Reading a Minibinder Interface on a DCC1-Like Protein

The surface to be covered is a largely nonpolar patch with a polar rim. The target is a sister chromatid cohesion protein DCC1-like from Neognathae, perhaps one domain of it. Two of its helices supply Met2, Ile3, Ile6, Leu7 and Tyr10, and Ile30, Ala33, Ile34, Met37 and Leu38. Beside them runs a strand with Tyr22, Phe23 and Met25, and a loop from Val58 to Met62 closes one edge.

Target sequence: DMIEHILLSYGRKYTDDAGDIYFEMREDKICRAIAQMLLQNAVKFNLSEFQEVWQQSVPEGMTTRLDQLKGLALVDKSSRPETIFLLKVEDLPEDNQERFNSLFSIREKWTEVDITPYIEDLCAEKQTVGALLTKYARSSMQNGVKVYNSRRPIS

The binder is a 91-residue minibinder. Its helix 3 lies over the nonpolar patch, helix 1 adds a few contacts, and strand 3 pairs backbone to backbone with the target's Phe23.

Starting binder: SLKSDKKLENKLIRIFGLDKKQAKEIIEKKEKQDKRRKQNAVILFGLVYRLYKQVKGKNVTGSLELSKDGILKATLETDKEKSTVKIKLPR

Predicted complex (target, then binder):
């Protein structure tokens, strides 16, 4: 009963011809849940080591991919070696300005691809991510790629 | 094999938070059927155990049964209640 409610976040409920209830858990949800469990106990994780441990930790036959971790974890490509750390969108402020302040305190500059999972839930009906970025961020070009940063230095 | 069982036991303890006695008991109850299917059943049981324990916030005991049809039956128990769920194994 309670476990059924929990599992609905990770898969689908089915009823067979005999009326028995079964769950089929989705690969992306399984991979994501295990990644969260691995990252909860670390401040930062070496990216290559994480990817190896993560692949070894999921059921055999499943393929781990970093895109499964959108809104859950972020790769720090500026460190050597590269690291990954937990950053859950559900833990961020709900207020638009506070959300952007928090995101820019975590990383000074974001590409649209990287920031989208962390702001798309703020979009009102028909509002685009681009509109939010225009309102709450400053853009510039860095090595041919558009990046976004805070509109004001934090005093 | 015995080496594969040790690795799986360690995953139950390290990733999913079972104690060593619980982990050994789960491994010892594995059926002699498809090795891959049995290993995946144990991993999925560990995940379900961890999720249930997180919600309950107290000691949980658990057991698993794996059918020939690839259905994992997970039974999870606290001192006050017992929950059972059936999960179709991934291919």
């Amino acid at each position: 009963d309670m476990i059924e409610h929990i599992l609905l976040s990770y898969g689908r409920k089915y009823t067979d011809d005999a009326g028995d209830i079964y769950f089929e858990m989705r690969e992306d949800k399984i991979c994501r849940a295990i990644a969260q469990m691995l990252l909860q106990n670390a401040v930062k994780f070496n990216l290559s080591e994480f990817q190896e441990v993560w692949q070894q930790s999921v059921p055999e036959g499943m393929t781990t991919r970093l895109d499964q971790l959108k809104g859950l974890a972020l790769v720090d490509k500026s460190s050597r070696p590269e690291t990954i750390f937990l950053l859950k969108v559900e833990d961020l402020p709900e207020d638009n300005q506070e959300r952007f302040n928090s995101l820019f305190s975590i990383r000074e500059k974001w590409t649209e691809v990287d920031i989208t999972p962390y702001i798309e839930d703020l979009c009102a009906e028909k509002q685009t991510v681009g509109a939010l970025l225009t309102k709450y961020a400053r853009s510039s070009m860095q090595n041919g790629v558009k990046v976004y940063n805070s509109r004001r230095p934090i005093s | 094999s015995l080496k594969s069982d040790k690795k799986l036991e360690n995953k139950l303890i390290r990733i999913f938070g079972l104690d060593k006695k619980q982990a050994k008991e789960i491994i010892e109850k594995k059926e002699k059927q498809d090795k891959r299917r049995k290993q995946n059943a144990v991993i999925l049981f560990g995940l379900v155990y961890r999720l249930y324990k997180q919600v309950k916030g107290k000691n949980v005991t658990g057991s698993l049964e794996l059918s020939k049809d690839g259905i994992l039956k997970a039974t999870l128990e606290t001192d006050k209640e017992k929950s059972t769920v059936k999960i179709k194994l991934p291919r």

Structures and binding verdicts alike are computed predictions; no experiment stands behind them. Each mutant is compared with the incumbent, the best design so far, and replaces it only if predicted to be better.

1. The first mutant carries Gln39→Asn on helix 3, with Ser83→Ala and Lys88→Leu on strand 3. If these mutations are introduced, the predicted verdict for binding is improvement, and the mutant becomes the incumbent. Lys88 offers the target only its backbone pairing with Phe23; Leu88 keeps that and adds contact with the target's Tyr22. A nonpolar side chain plausibly suits this aromatic neighbour better than a charged one. Ala83 still touches the target's Ile3, and Asn39, like Gln39, merely grazes Glu60. The three mutations arrive together, so none earns sole credit.

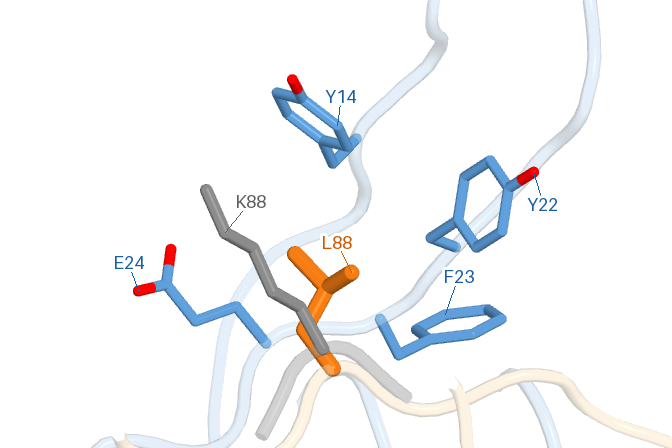
Lys88→Leu near the target's Tyr14, Tyr22, Phe23 and Glu24, with the old side chain gray, the new one orange and target residues blue. The close-ups each come from a single predicted structure, whose polar contacts are dashed; the description keeps to bonds found in a majority of the models.

2. Next come Arg36→Lys and Tyr52→Trp on helix 3, and Ile87→Tyr on strand 3. If they were made, binding would probably be badly compromised, so the incumbent stays. Ile87 sits against the target's Leu7 and Met25; Tyr87 keeps only Met25. Lys36 still meets Glu60 but loses the side-chain hydrogen bond to its backbone, while Trp52 stays on Ile3. Nearby, Leu51 loses Met37. Tyrosine's bulk and polar hydroxyl may fit poorly at 87, though the trio is not separated.

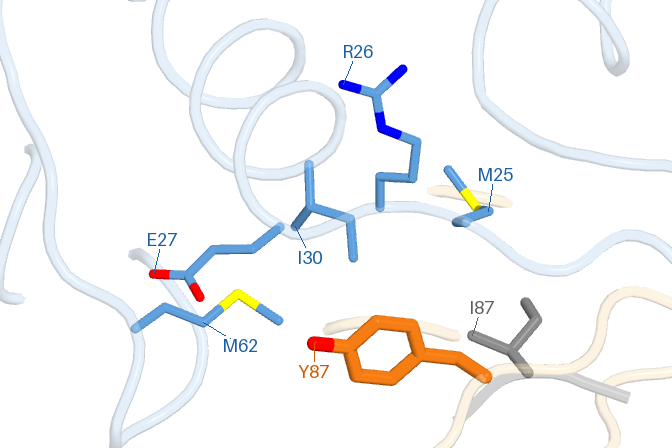
Ile87→Tyr near the target's Met25, Arg26, Glu27, Ile30 and Met62, with the old binder laid onto the new pose.

3. This mutant combines Asn40→Leu and Arg50→Asn on helix 3 with Ala83→Tyr on strand 3. Make these mutations, and predicted binding goes down, plainly though not drastically; the incumbent stays. Asn40 touches the target's Pro59 and Glu60, and its side chain hydrogen-bonds to the Glu60 backbone. Leu40 keeps only Pro59, probably because its side chain cannot hydrogen-bond. Asn50 holds Met37 but gives up a hydrogen bond to Gln40, and Tyr83 remains on Ile3. Binder Asn39 picks up a hydrogen bond to the Glu60 backbone, while Arg36 loses its own.

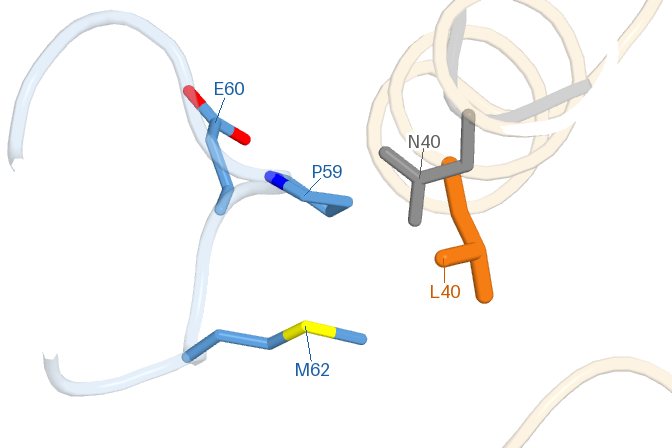
Asn40→Leu near the target's Pro59, Glu60 and Met62.

4. Here Leu51→Lys and Lys56→Asn on helix 3 join Lys86→Val on strand 3. For this variant, we'd expect binding to be far weaker than the incumbent's, which is retained. Leu51 is buried against the target's Ile6, Tyr10 and Met37; Lys51 reaches only Ile6. A positive charge is a likely misfit in such nonpolar company. Asn56 hardly meets Met2, which Lys56 touched properly. Val86 keeps both the contact with Tyr22 and the backbone pairing with Phe23.

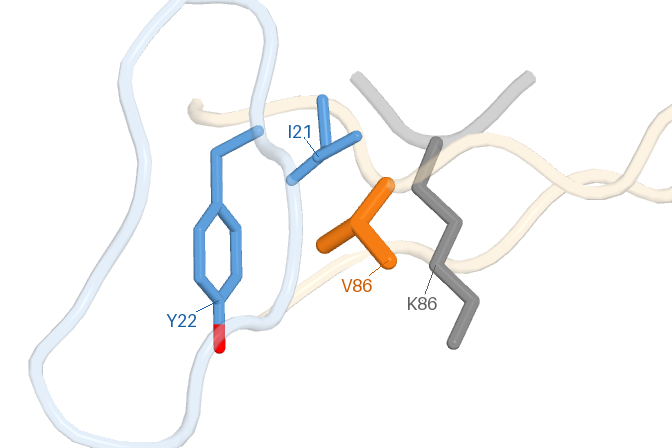
Lys86→Val near the target's Ile21 and Tyr22.

5. Arg14→Ser on helix 1 is combined with Lys56→Phe on helix 3 and Lys86→Trp on strand 3. In this variant, the interaction with the target is predicted to be greatly weakened, and the incumbent stands. Yet the mutated positions keep their contacts: residue 14 has none that lasts, Phe56 stays on the target's Met2, and Trp86 keeps Tyr22 and the pairing with Phe23. Nearby, Leu47 and Val48 both lose Met25, and Ile43 loses Val58. These shifts do not readily explain so large a drop.

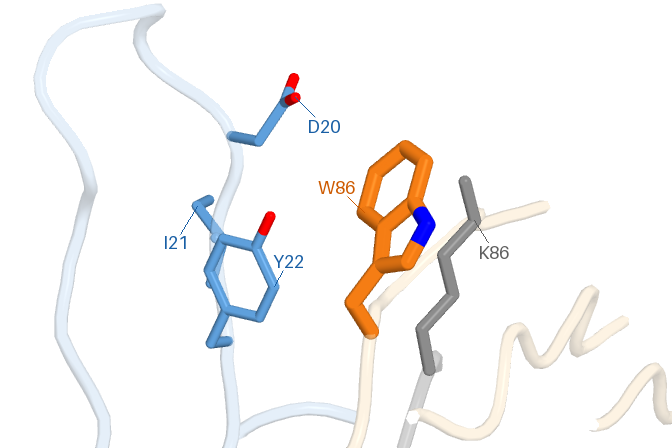
Lys86→Trp near the target's Asp20, Ile21 and Tyr22.

6. Phe16→Ala on helix 1 meets Asn39→His and Asn40→Phe on helix 3. If the three are introduced, the predicted verdict is severe impairment; the incumbent is unchanged. The model finds no trustworthy placement for this mutant, so its new contacts cannot be read. In the incumbent, Phe16 has no lasting contact and Asn39 only skims the target's Glu60, but Asn40 touches Pro59 and Glu60 and hydrogen-bonds to the latter's backbone. Phenylalanine's side chain cannot make that bond, which may contribute.

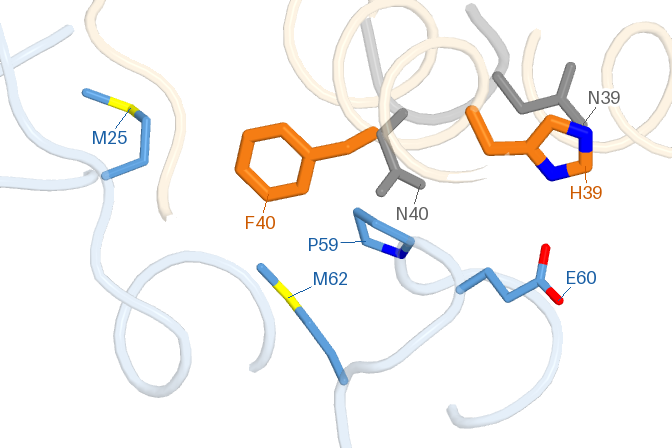
Asn40→Phe and Asn39→His near the target's Met25, Pro59, Glu60 and Met62.

7. The mutations are Phe16→Asp on helix 1, Leu47→Arg on helix 3 and Leu88→Ile on strand 3. If they were made, binding would probably be heavily compromised, and the incumbent holds. Again no reliable pose emerges, so only the old contacts are informative. Leu47 nestles among the target's Met25, Ile30 and Met37, where arginine's charge is probably unwelcome. Leu88 touches Tyr22 and pairs with Phe23, while Phe16 has no stable contact to lose.

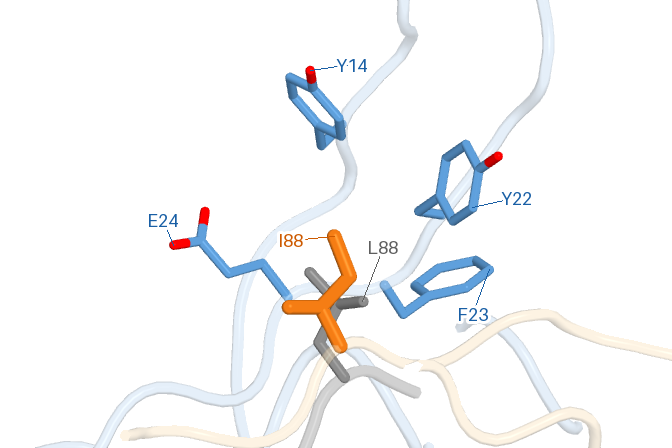
Leu88→Ile near the target's Tyr14, Tyr22, Phe23 and Glu24.

8. Three helix 3 mutations come together: Arg36→Gly, Arg50→Glu and Lys56→Ile. Make them, and predicted binding stays about where it is; with no gain, the incumbent is kept. Gly36 loses the hydrogen bond to the target's Glu60 backbone and only grazes that residue. Glu50 keeps Met37 without the hydrogen bond to Gln40, and Ile56 no longer holds Met2. In return, binder Tyr52 gains Met2 and Ile6, and Leu47 gains Ala33. Those nonpolar gains may offset the polar losses.

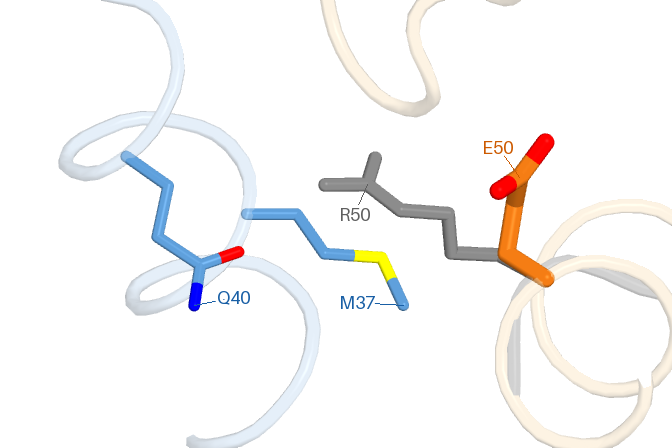
Arg50→Glu near the target's Met37 and Gln40.

9. Tyr52→Phe on helix 3 is joined by Lys86→Leu and Leu88→Lys on strand 3. For this variant, we'd expect binding to be much weaker than the incumbent's, which remains. Lys88 retains the backbone pairing with the target's Phe23 but loses Tyr22, perhaps because a charged side chain suits that aromatic surface less well. Phe52 still touches Ile3, and Leu86 keeps its contacts with Tyr22 and Phe23. Elsewhere, Leu51 loses Met37 and Leu76 loses Ile3.

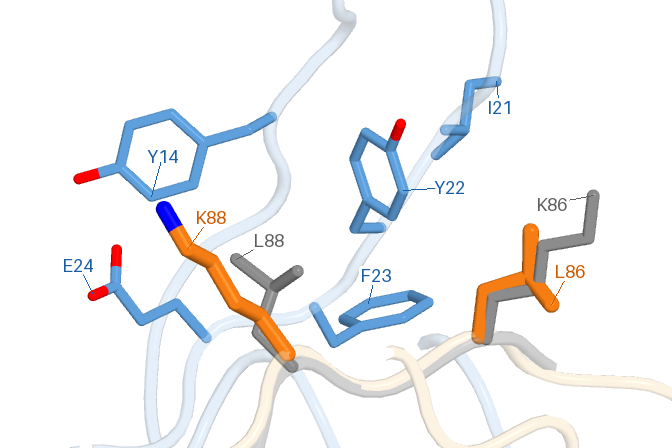
Lys86→Leu and Leu88→Lys near the target's Tyr14, Ile21, Tyr22, Phe23 and Glu24.

10. Lys3→Leu lies in the loop before helix 1; Arg50→Asn and Lys56→Met are on helix 3. In this variant, the interaction with the target is predicted to be strengthened, and it becomes the incumbent. Residue 3 has no lasting contact before or after. Asn50 keeps the target's Met37 while giving up the hydrogen bond to Gln40. Met56 stays on Met2, where an uncharged, nonpolar side chain may be the better match. The share owed to each mutation is unknown.

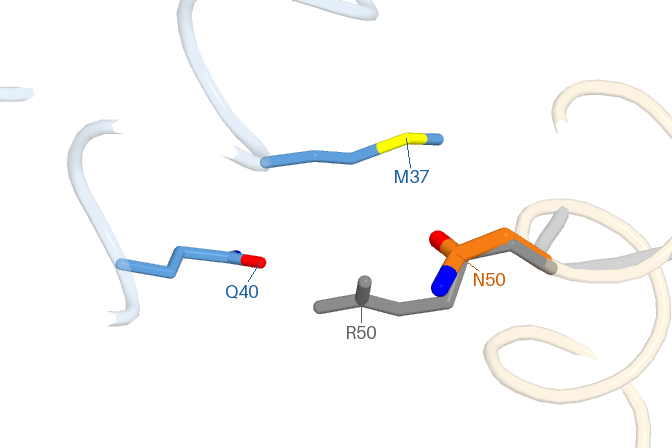
Arg50→Asn near the target's Met37 and Gln40.

11. Leu47→Ile on helix 3 accompanies Glu81→Lys and Leu88→Thr on strand 3. If these are introduced, the predicted verdict is marked impairment, and the incumbent stays. Ile47 keeps the target's Ile30 and Met37 and gains Ile34, but loses Met25. Leu88 touches Tyr14 and Tyr22; Thr88 loses both, though its side chain adds a hydrogen bond to the Phe23 backbone beside the existing pairing. Threonine's smaller, more polar side chain may explain the lost aromatic contacts. Lys81 loses a glancing touch on Met2.

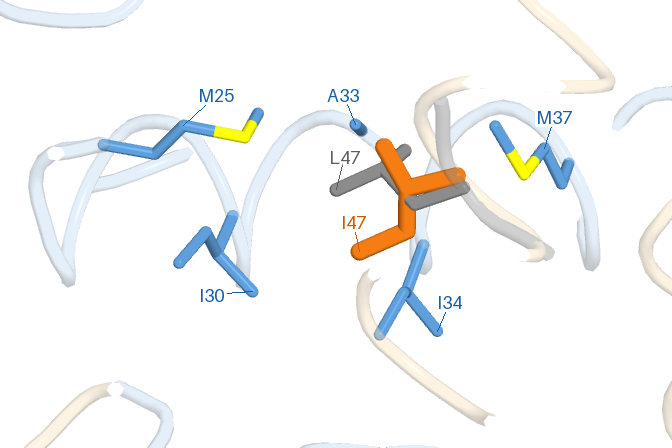
Leu47→Ile near the target's Met25, Ile30, Ala33, Ile34 and Met37.

12. Ile43→Tyr and Leu51→Val are on helix 3, Ile87→Met on strand 3. If they were made, binding would probably be strongly compromised, so the incumbent survives. Tyr43 trades the target's Val58 for Ser57, adds a side-chain hydrogen bond to the Ser57 backbone, and keeps Pro59. Val51 retains Ile6 but loses Tyr10 and Met37, as its shorter side chain might lead one to expect. Met87 keeps both Leu7 and Met25.

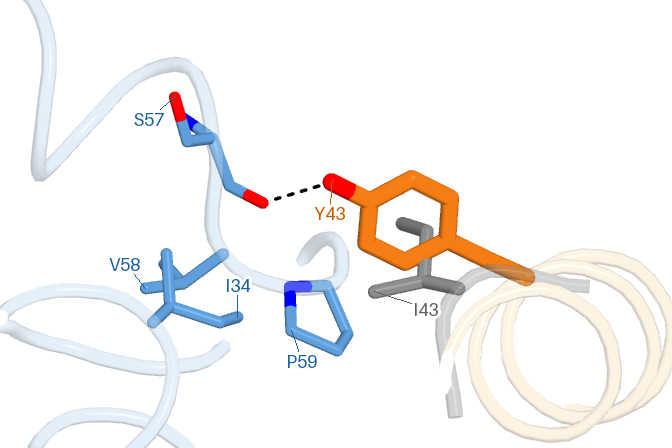
Ile43→Tyr near the target's Ile34, Ser57, Val58 and Pro59.

13. This mutant has Ile43→Met and Leu47→Ser on helix 3, and Ala83→Arg on strand 3. Make these mutations, and predicted binding goes down sharply; the incumbent stays. Met43 swaps the target's Val58 and Pro59 for Ser57. Ser47 has only passing contact with Ile34 and Met37, probably because it is too small and polar to replace leucine. Arg83 forms a salt bridge with Asp1 and touches Ile3, but the new charge pairing does not rescue the mutant.

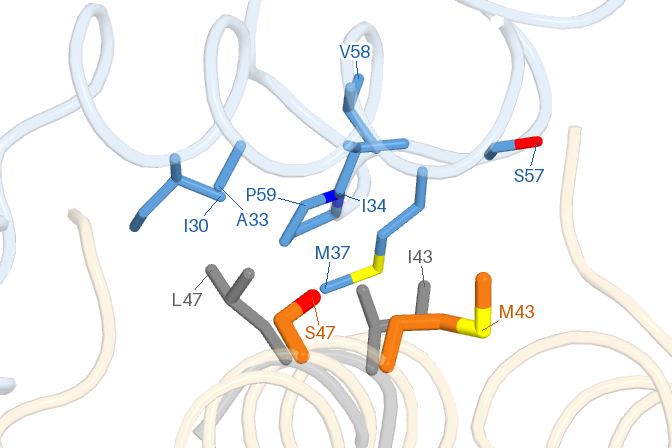
Leu47→Ser and Ile43→Met near the target's Ile30, Ala33, Ile34, Met37, Ser57, Val58 and Pro59.

14. Asn40→Phe and Leu51→Phe on helix 3 come with Glu81→Ala on strand 3. For this variant, we'd expect binding to be far weaker than the incumbent's, which is kept. Phe51 holds every target contact of Leu51 and adds Leu7 and Ala33, so wider contact does not guarantee a better prediction. Phe40 touches Pro59 and Met62 but loses Glu60 and the hydrogen bond to its backbone, which its nonpolar side chain cannot make. That loss may matter, but the mutations are not separated.

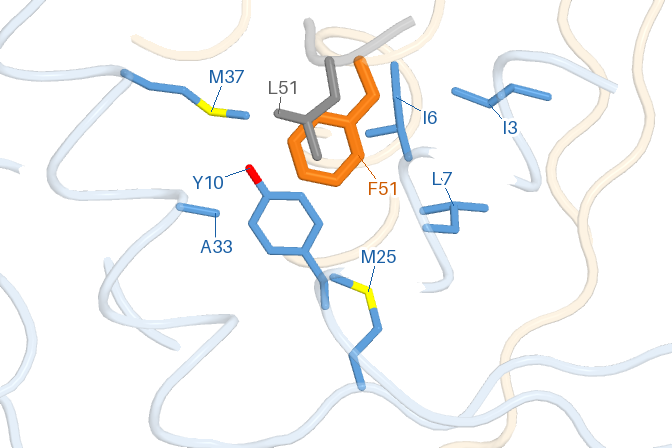
Leu51→Phe near the target's Ile3, Ile6, Leu7, Tyr10, Met25, Ala33 and Met37.

15. Leu44→Ala and Leu51→Met on helix 3 are paired with Ile71→Met on strand 2. In this variant, the interaction with the target is predicted to be severely weakened, and the incumbent remains. Leu44 bridges the target's Ile30 and Pro59; Ala44 holds neither, likely because it is too small. Met51 keeps Ile6 and Tyr10 but loses Met37, while Met71 stays on Tyr22. A new salt bridge from binder Lys86 to Asp20 does not make up the difference.

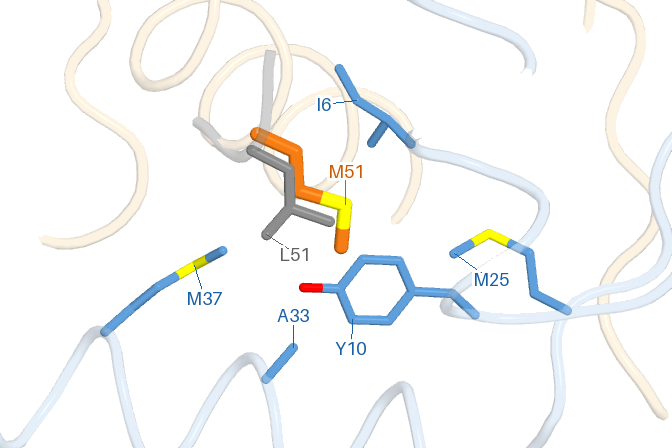
Leu51→Met near the target's Ile6, Tyr10, Met25, Ala33 and Met37.

16. Arg36→Lys and Val55→Ala on helix 3 join Ala83→Ser on strand 3. If they are introduced, the predicted verdict is essentially no change, and the incumbent is retained. Lys36 loses the hydrogen bond to the target's Glu60 backbone but still touches Glu60, perhaps helped by keeping a positive charge near a negative one. Ala55 holds Met2 and loses Ile6. Ser83 brushes Asp1 and Ile3, and binder Tyr52 gains Met2.

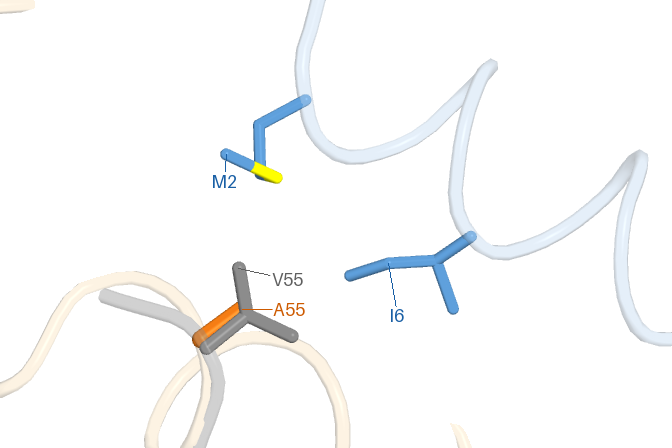
Val55→Ala near the target's Met2 and Ile6.

17. Ile15→Val on helix 1, Lys30→Ala on helix 2 and Val55→Ala on helix 3 make up this mutant. If they were made, binding would probably be improved, and the mutant becomes the incumbent. Val15 gains steady contact with the target's Leu38, while residue 30 touches nothing before or after. Ala55 keeps both Met2 and Ile6, so the small side chain is apparently sufficient here. At the binder's start, the Ser1 backbone hydrogen-bonds to Glu60 and Leu2 also reaches that residue. Which mutation matters most stays open.

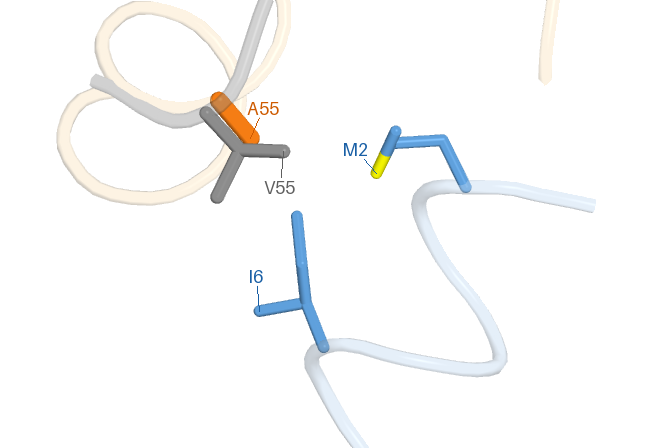
Val55→Ala near the target's Met2 and Ile6.

18. Phe16→Trp on helix 1 is combined with Leu44→Met and Ala55→Leu on helix 3. Make these mutations, and predicted binding falls steeply; the incumbent stays. The mutated residues keep their target contacts, and Met44 even adds Met25 to Ile30 and Pro59. Their neighbours fare worse: Val48 loses Met25, Leu51 loses Ile6 and Tyr52 loses Met2. The larger side chains at 16 and 55 may disturb the surrounding fit, but the contacts do not prove it.

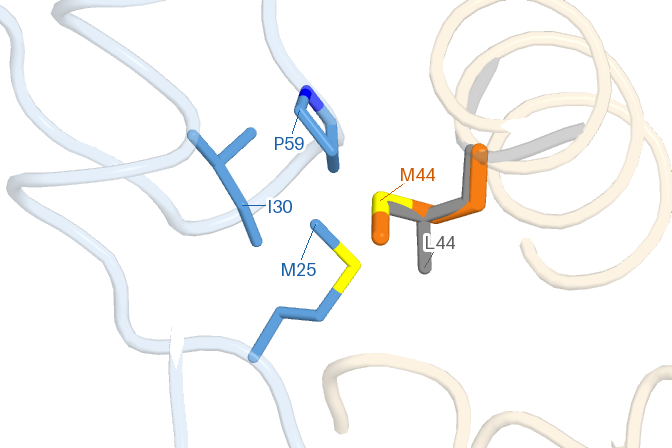
Leu44→Met near the target's Met25, Ile30 and Pro59.

The overall best is therefore the mutant from paragraph 17, predicted to bind far better than the starting design. It carries Lys3→Leu, Ile15→Val, Lys30→Ala, Gln39→Asn, Arg50→Asn, Val55→Ala, Lys56→Met, Ser83→Ala and Lys88→Leu.

Final binder: SLLSDKKLENKLIRVFGLDKKQAKEIIEKAEKQDKRRKNNAVILFGLVYNLYKQAMGKNVTGSLELSKDGILKATLETDKEKATVKILLPR

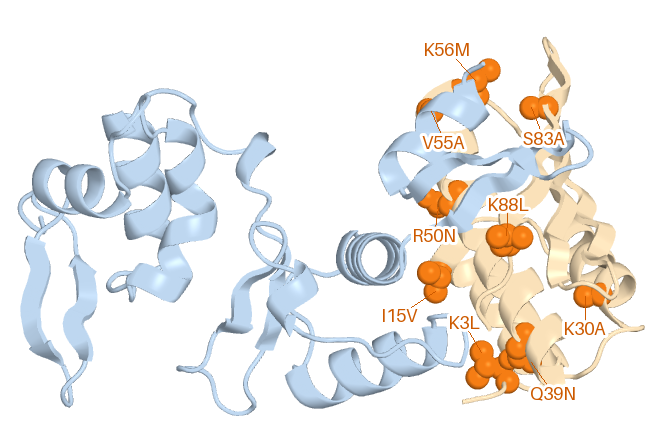
The whole final complex, with the target pale blue, the binder pale orange and the side chains that differ from the start shown as orange spheres.

What does this target want from a binder? The predictions favor a nonpolar helix 3 across its two helices, with leucine at 44, 47 and 51 and isoleucine at 43. Every replacement tried there sits in a much weaker mutant, whether charged, smaller or merely reshaped, though always in company. At 40, asparagine is favored for its hydrogen bond to the Glu60 backbone; leucine and phenylalanine both accompany losses.

On strand 3, leucine at 88 suits the tyrosines beside the Phe23 pairing better than lysine, threonine or isoleucine, as far as grouped mutations can show. Keeping Ile87 and Lys86 is also favored, although the contacts do not explain why Lys86 should matter. Small residues look safest at 83 and 55, and methionine serves well at 56. Positions 36 and 50 appear more forgiving, since mutants altered there sometimes hold level or improve.

Avoid placing charge in the nonpolar centre, trimming its leucines, or adding bulk merely to collect contacts: several mutants with new contacts are still predicted to bind far less well.